Mutational analysis of a minibinder against a GNAT-family acetyltransferase

The binder covers a patch of helix, loop and strand on an actinomycete acetyltransferase of the GNAT family, where nonpolar side chains lie among charged ones. It is an 82-residue minibinder that meets this surface mainly with its β-strands. All structures and binding outcomes here come from computation, and none has been measured.

Target sequence: MVAMERVDWTDPDLQRLVSDQETEVDSRYDDQDHDNHLDAETVTVAVLARDDDGTAVACGVLRDPAPAFDAGTGELNRMFVHPDHRRRGIGKEILRALEAAAQERKLGQLVLETGIQQPEAIGLYTSEGYRIIDNYPPYEDELDSRCFAKAIGAEG

Starting binder: QDLSFLEIYVVEVDFDLSDEEIEEQMLEFLKERGLGDSIENFSFIESSPNTRIYVLETPDYTIIFIGSKDNYLEIFIFEKEQ

Backbone model:
């Protein structure tokens, strides 16, 4: 059982998990110029999952993707579950927490970028009702990127 | 429903073929590998002009096919949690 919490972007446990995610993503691509930076000023919600002993084991953020989308769209980013804690449904719990935060903010859809080197993400988002969409900026020229969207809040 | 990633295949496909012809080729590919038994659902999900996605459910697996303009189909095999 994990506990979900919203934290500031500067939370040291969040930043450690974000760094781990960035390292894992970089290691799954060759050493070409893959753009993997995140503008922290766009982050609107950050979530941690903690195991029973208080260890932070997973994270995710909701950010403002402007100007790639009009108002009403949020972007999921920095979705990461520590390798030792995978296959426990934690990624789905993080996703559901960010979807709830998006609903509170009255967003109408969520978007995200992932890639063919991240099959766990493709499986998670597809199983949770996300549909593939054309790659949006800045991913338009990223051959290995796959972008997804889900309509939220339309009926509730 | 948690999915556990097992493996990926990359297969060359002629996207000038109809969706039905591509589906038949993918089912044959899966049967050759013991993955095509007991098909429950096969659904084409409409996507962008440049990208297709198909989802196939069996009792034990979810199989996601993603196609791009490069005439390759990426096939992701996930085991369903019991």
């Amino acid at each position: 059982m994990v506990a979900m919490e919203r934290v500031d972007w500067t939370d040291p446990d969040l930043q450690r998990l974000v760094s781990d995610q960035e390292t894992e993503v970089d290691s799954r691509y060759d050493d070409q110029d893959h753009d993997n930076h995140l503008d922290a000023e766009t982050v609107t919600v950050a979530v941690l999952a903690r195991d029973d002993d208080g260890t932070a084991v997973a994270c995710g953020v909701l950010r403002d993707p402007a100007p790639a989308f009009d108002a009403g769209t949020g972007e999921l980013n920095r979705m990461f579950v520590h390798p030792d804690h995978r296959r426990r449904g934690i990624g789905k719990e993080i996703l559901r927490a960010l979807e709830a935060a998006a609903q509170e903010r009255k967003l109408g859809q969520l978007v995200l970028e992932t890639g063919i080197q991240q099959p766990e993400a493709i499986g998670l988002y597809t199983s949770e009702g996300y549909r593939i969409i054309d790659n949006y900026p800045p991913y338009e020229d990223e051959l290995d990127s796959r972008c997804f969207a889900k309509a939220i809040g339309a009926e509730g | 429903q948690d999915l556990s990633f097992l493996e990926i295949y990359v297969v060359e496909v002629d996207f000038d073929l109809s969706d039905e012809e591509i589906e038949e080729q993918m089912l044959e590919f899966l049967k050759e590998r013991g993955l095509g038994d007991s098909i429950e659902n096969f659904s084409f999900i409409e996507s962008s002009p440049n990208t297709r996605i198909y989802v196939l459910e069996t009792p034990d697996y979810t199989i996601i096919f993603i196609g791009s303009k490069d005439n390759y189909l990426e096939i992701f095999i996930f085991e369903k949690e019991q």

Each variant carries one mutation in the binder and is compared with the baseline, the best design up to that point.

1. E81Q removes the charge from binder Glu81, a loop residue that only grazes target Arg87. The variant is predicted to match the baseline and is not kept. Gln81 makes no lasting contact with the target, which suggests that the original one contributes little.

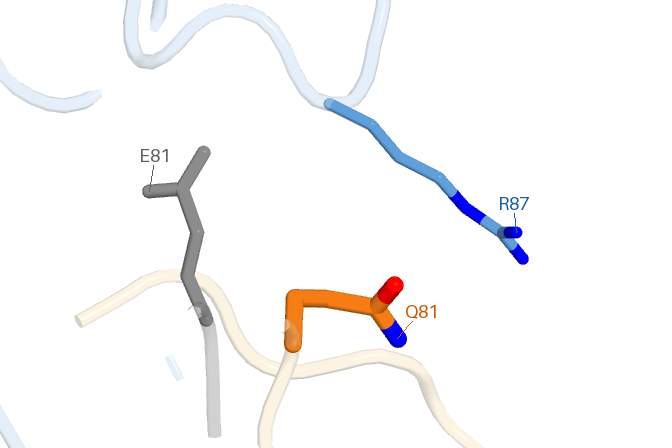
E81Q near target Arg87, with the old side chain in gray, the new one in orange and target residues in blue. Here and below, any dashes link polar atoms that lie close in one sampled model; the text counts only contacts that most of the models share.

2. E74V replaces binder Glu74, which forms a salt bridge from strand 5 to target Arg146. The binder bearing it is predicted to hold the target less well than the baseline. No reliable pose emerges, probably because valine cannot pair with the arginine.

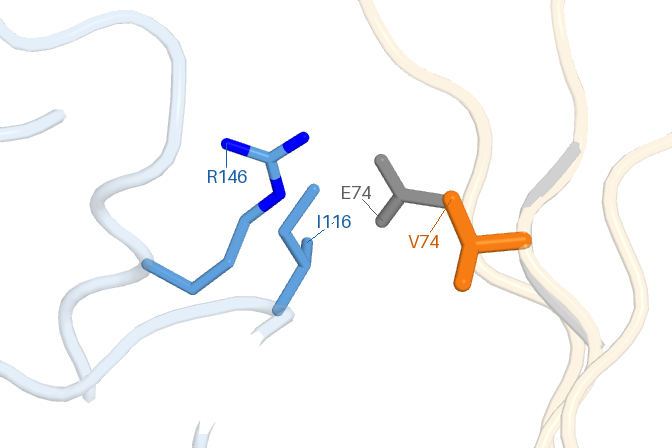
E74V laid onto the earlier design's pose, with target Ile116 and Arg146.

3. E74A puts a smaller side chain in place of the same partner of target Arg146. The mutation compromises predicted affinity. The pose is again uncertain. Since alanine and valine both fall short, the missing carboxylate is a likelier cause than the shape of the replacement, and the binder keeps Glu74.

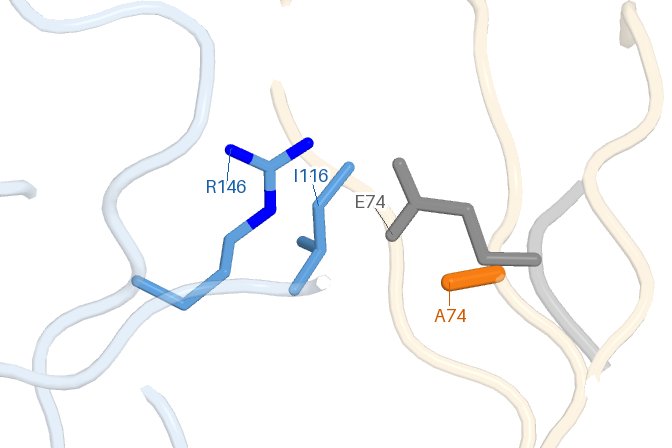
E74A with target Ile116 and Arg146.

4. F5Q changes binder Phe5, which rests against target Pro119 from strand 1. It weakens predicted binding. The complex cannot be modelled with confidence; a flexible amide is plausibly a poor substitute for a flat ring lying on a proline.

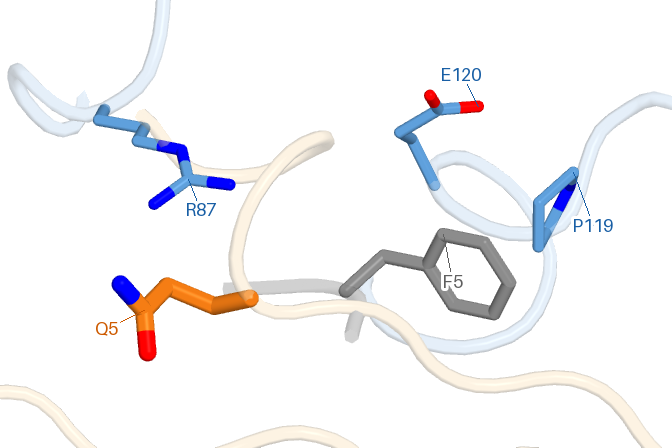
F5Q laid onto the earlier design's pose, with target Arg87, Pro119 and Glu120.

5. I8L alters binder Ile8, a strand 1 residue in marginal contact with target Ile116. The variant is predicted to outperform the baseline and replaces it. Leu8 has no persistent target contact, but binder Glu46 now lies against target Arg131 and forms a salt bridge with it, and binder Ser48 meets target Ile133. The benefit appears indirect, perhaps a shift in how the sheet sits.

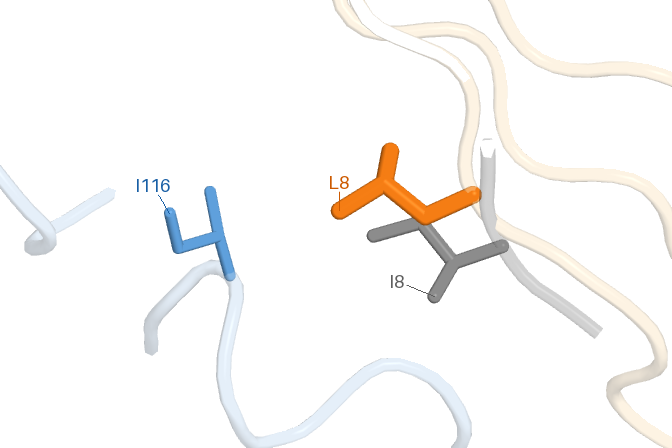
I8L with target Ile116.

6. I66F enlarges binder Ile66, on strand 4, which contacts target Ile122 and Ile132. This binder is expected to grip the target far less well than the baseline. No dependable pose is found, possibly because a rigid ring is too large for the space beside the target isoleucines.

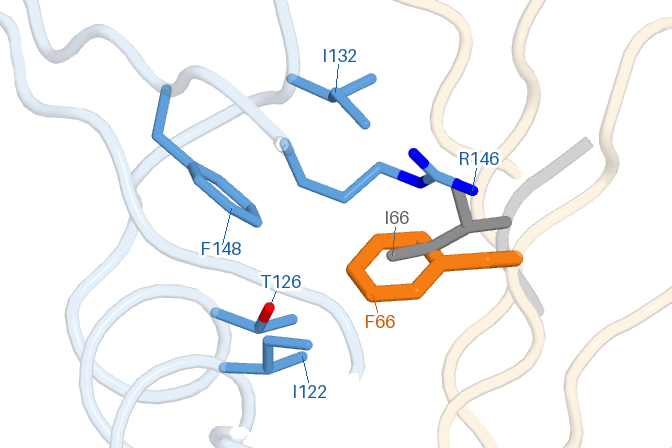
I66F with target Ile122, Thr126, Ile132, Arg146 and Phe148.

7. I53Q places a polar residue on strand 3, where binder Ile53 leans on target Ile132. The mutation greatly boosts predicted affinity and joins I8L in the baseline. Gln53 packs against target Arg131 and Ile132 and hydrogen-bonds to Thr126 and the backbone of Tyr130 and Ile132. Binder Ile66 also reaches target Phe148, and binder Ser68 bonds to target Arg146, although binder Leu3 and Ser48 lose contacts. A longer, neutral side chain without branching near the backbone seems to fit this site better; the share owed to the hydrogen bonds cannot be told from this comparison.

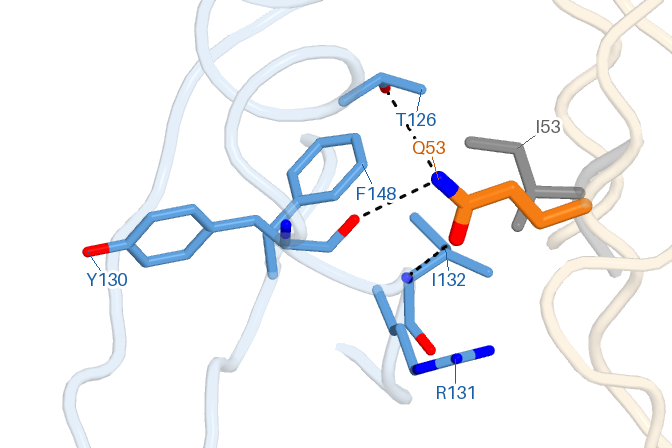
I53Q with target Thr126, Tyr130, Arg131, Ile132 and Phe148.

8. E81D shortens binder Glu81, still at the fringe of target Arg87. It has essentially no effect on predicted binding, and the baseline stands. Asp81 does form a salt bridge with Arg87, but an ion pair made from a loop may gain too little over hydration to matter.

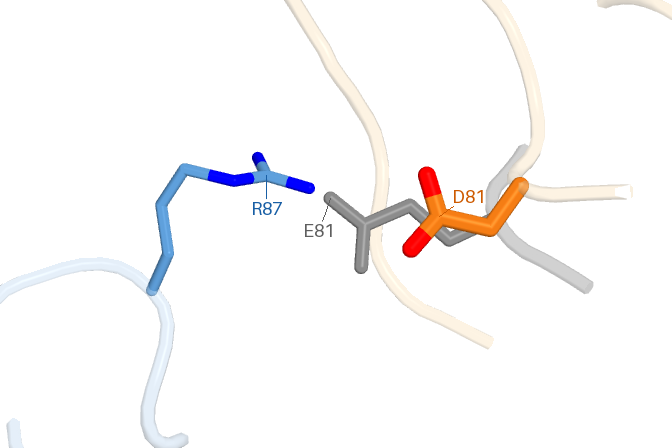
E81D with target Arg87.

9. F78V shrinks binder Phe78, which covers target Pro119 and Gly123 from strand 5. The variant is predicted to underperform the baseline by a wide margin. Val78 scarcely reaches Gly123, and binder Phe76 loses target Ile116. Glycine leaves an open spot on the target helix, which a ring can probably fill and valine cannot.

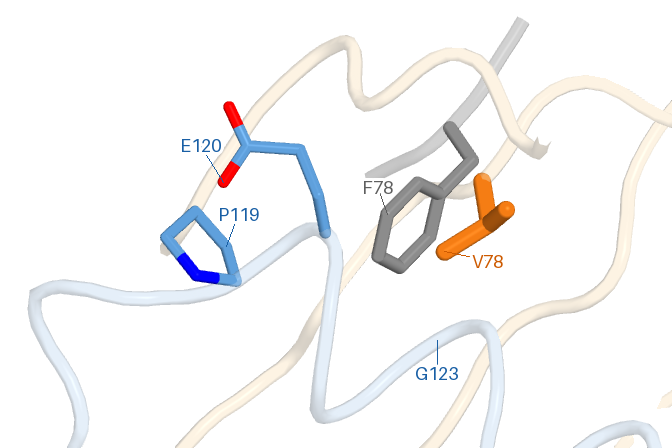
F78V with target Pro119, Glu120 and Gly123.

10. I45F changes binder Ile45, which lies against target Arg131 from strand 2. The resulting binder is predicted to hold the target better and becomes the baseline, with I8L and I53Q retained. Phe45 keeps the Arg131 contact, and an aromatic face may suit the arginine's long chain and flat, charged end. Binder Ser47 gains target Ile133 and the Asp134 backbone, and binder Leu3 returns to target Gly123. In exchange, binder Gln53 gives up its bond to target Tyr130, and binder Ile66 leaves target Ile132.

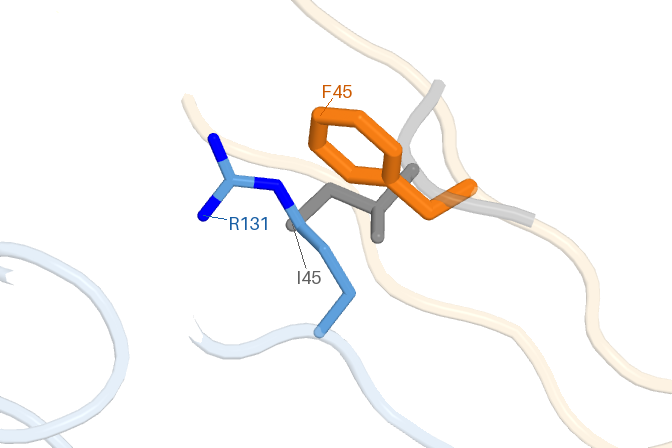
I45F with target Arg131, the old binder laid onto the new pose.

11. F76W enlarges binder Phe76, a strand 5 residue touching target Ile116, Pro119 and Ile122. The mutation lowers predicted affinity. Trp76 keeps these partners and binder Asp2 gains contacts around target Arg87, but hydrogen bonds from binder Ser47 and Thr51 to target Asp134, and from binder Gln53 to target Thr126, disappear. The larger ring may tilt the binder away from that side of the site.

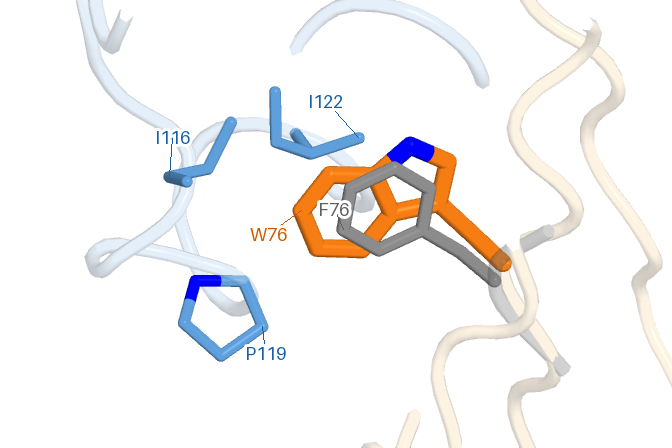
F76W with target Ile116, Pro119 and Ile122.

12. N50K adds a positive charge at binder Asn50, a loop residue with no stable target contact. Predicted binding is about unchanged, and the mutation is not adopted. Lys50 likewise stays clear of the target, which probably explains the indifference.

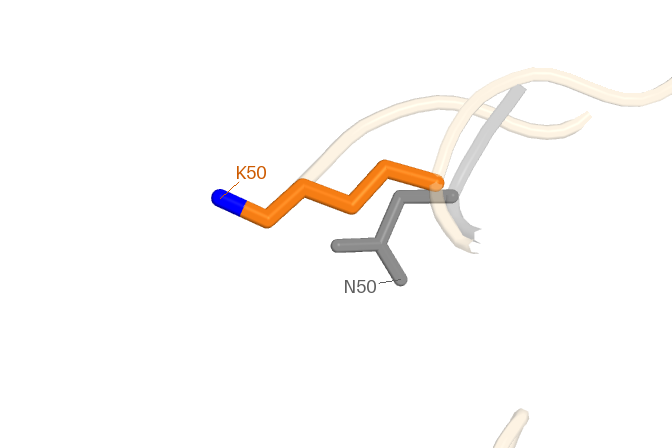
N50K, with no target residue near enough to be drawn.

13. F5I returns to binder Phe5, which now contacts target Glu120 as well as Pro119. The variant is predicted to fall far below the baseline. Ile5 retains only Pro119. Binder Asp2 gains contacts around target Arg87, while binder Ser47 and Thr51 lose their bonds to target Asp134. Taken with F5Q, this suggests that the position needs the breadth of a ring, and that nonpolar character alone is insufficient.

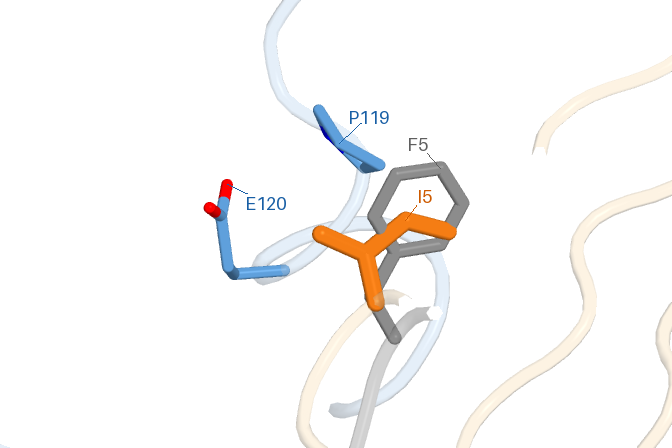
F5I with target Pro119 and Glu120.

14. Q53R replaces binder Gln53, which hydrogen-bonds to target Thr126 and the Ile132 backbone and packs against Ile132. This binder is expected to hold the target much more weakly than the baseline. Arg53 loses those contacts and sits near target Arg131, while binder Ser47 and Thr51 come away from target Ile133. Repulsion between the arginines is a likely cause, perhaps compounded by bulk.

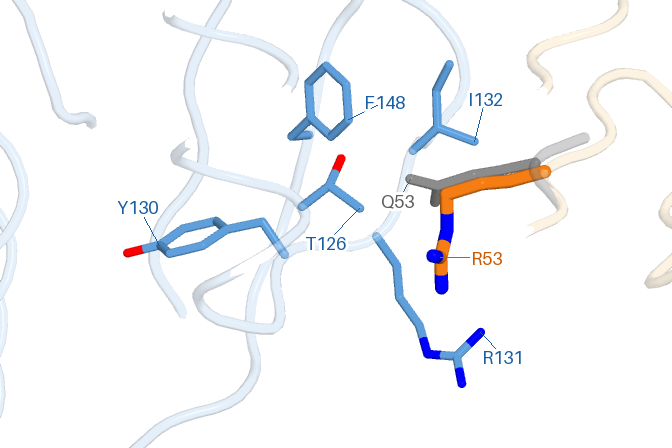
Q53R with target Thr126, Tyr130, Arg131, Ile132 and Phe148.

15. I64L moves the side-chain branch of binder Ile64, which touches target Ile122 and Thr126 from strand 4. The mutation reduces predicted affinity. Leu64 keeps only Thr126. Binder Ile66 regains target Ile132, but binder Leu3 leaves target Gly123 and binder Gln53 loses its bond to target Thr126. Shape evidently matters here even when size is unchanged.

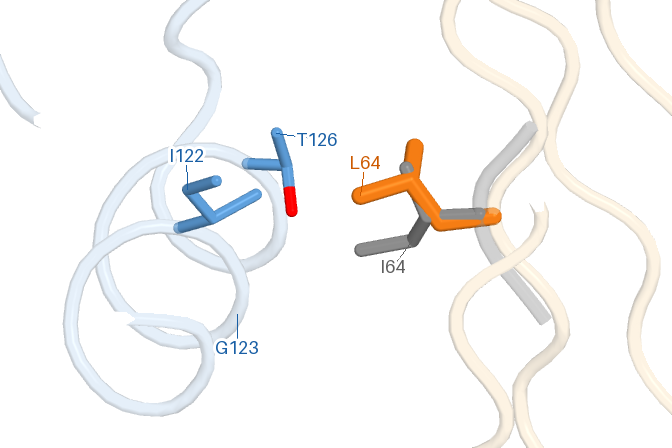
I64L with target Ile122, Gly123 and Thr126.

16. F45E substitutes an acid for binder Phe45, the ring resting on target Arg131. It severely weakens predicted binding. Glu45 forms a salt bridge with Arg131, yet binder Ser47 and Ser48 lose their hydrogen bonds to target Asp134, and Ser47 leaves target Ile133. The ion pair apparently cannot replace broad nonpolar packing, which may help seat the rest of strand 2.

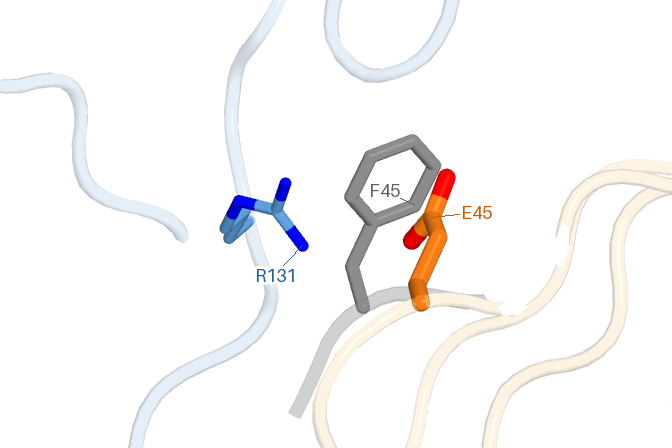
F45E with target Arg131, the old binder laid onto the new pose.

17. Q53M removes the amide of binder Gln53, the partner of target Thr126 and Ile132. The variant is predicted to be about level with the baseline, which is retained. Met53 packs against target Arg131 and Ile132 without the hydrogen bonds. Alongside the isoleucine and arginine results, this implies that a long, flexible, uncharged side chain matters more than the bonds themselves.

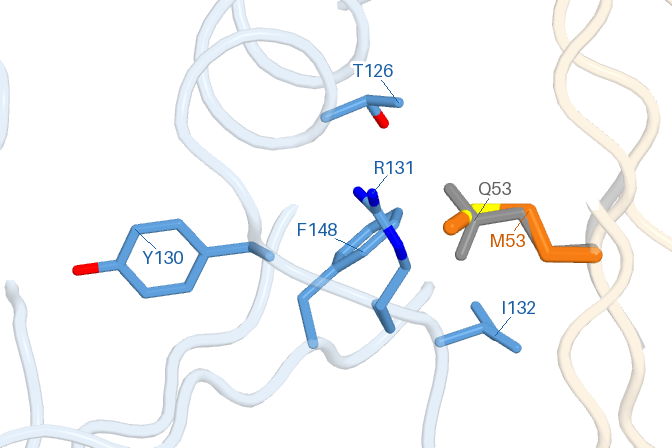
Q53M with target Thr126, Tyr130, Arg131, Ile132 and Phe148.

The best design overall is I8L/I45F/I53Q. It is predicted to bind far better than the starting binder, and its interface is modelled with confidence.

Final binder: QDLSFLELYVVEVDFDLSDEEIEEQMLEFLKERGLGDSIENFSFFESSPNTRQYVLETPDYTIIFIGSKDNYLEIFIFEKEQ

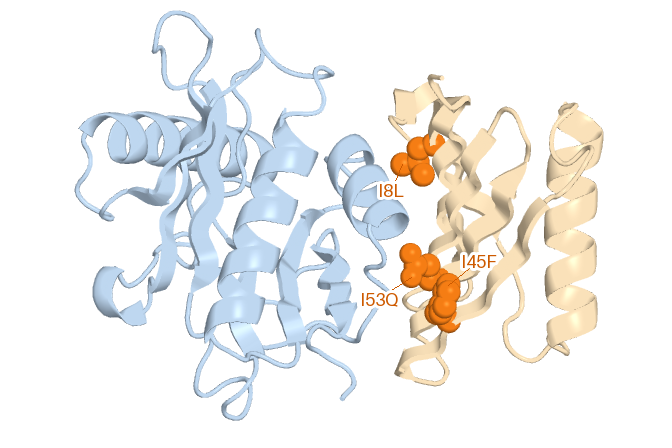
The final complex, with the target in pale blue, the binder in pale orange and side chains that differ from the start as orange spheres.

For this target, the predictions favor a sheet that lays closely fitted nonpolar side chains over the target helix running from Pro119 to Thr126. Binder positions 5, 76 and 78 do best with phenylalanine around target Pro119, and positions 64 and 66 with isoleucine against target Ile122 and its neighbors. Binder position 45 prefers a ring on target Arg131, position 53 a long neutral residue such as glutamine or methionine beside target Ile132, and position 74 a glutamate paired with target Arg146. Binder Ser47, Ser48 and Thr51 add hydrogen bonds to target Asp134, which several poorer variants disrupt. Leucine is favored at binder position 8, apparently indirectly, while loop positions 50 and 81 tolerate the changes tried.

The predictions argue against shrinking the binder's rings at 5 and 78, adding bulk at 66 or 76, and placing a positive charge at 53. They also give no reason to pursue salt bridges for their own sake: the existing one to target Arg146 appears important, but one from binder position 81 brings no clear gain, and one from position 45 comes with a large loss.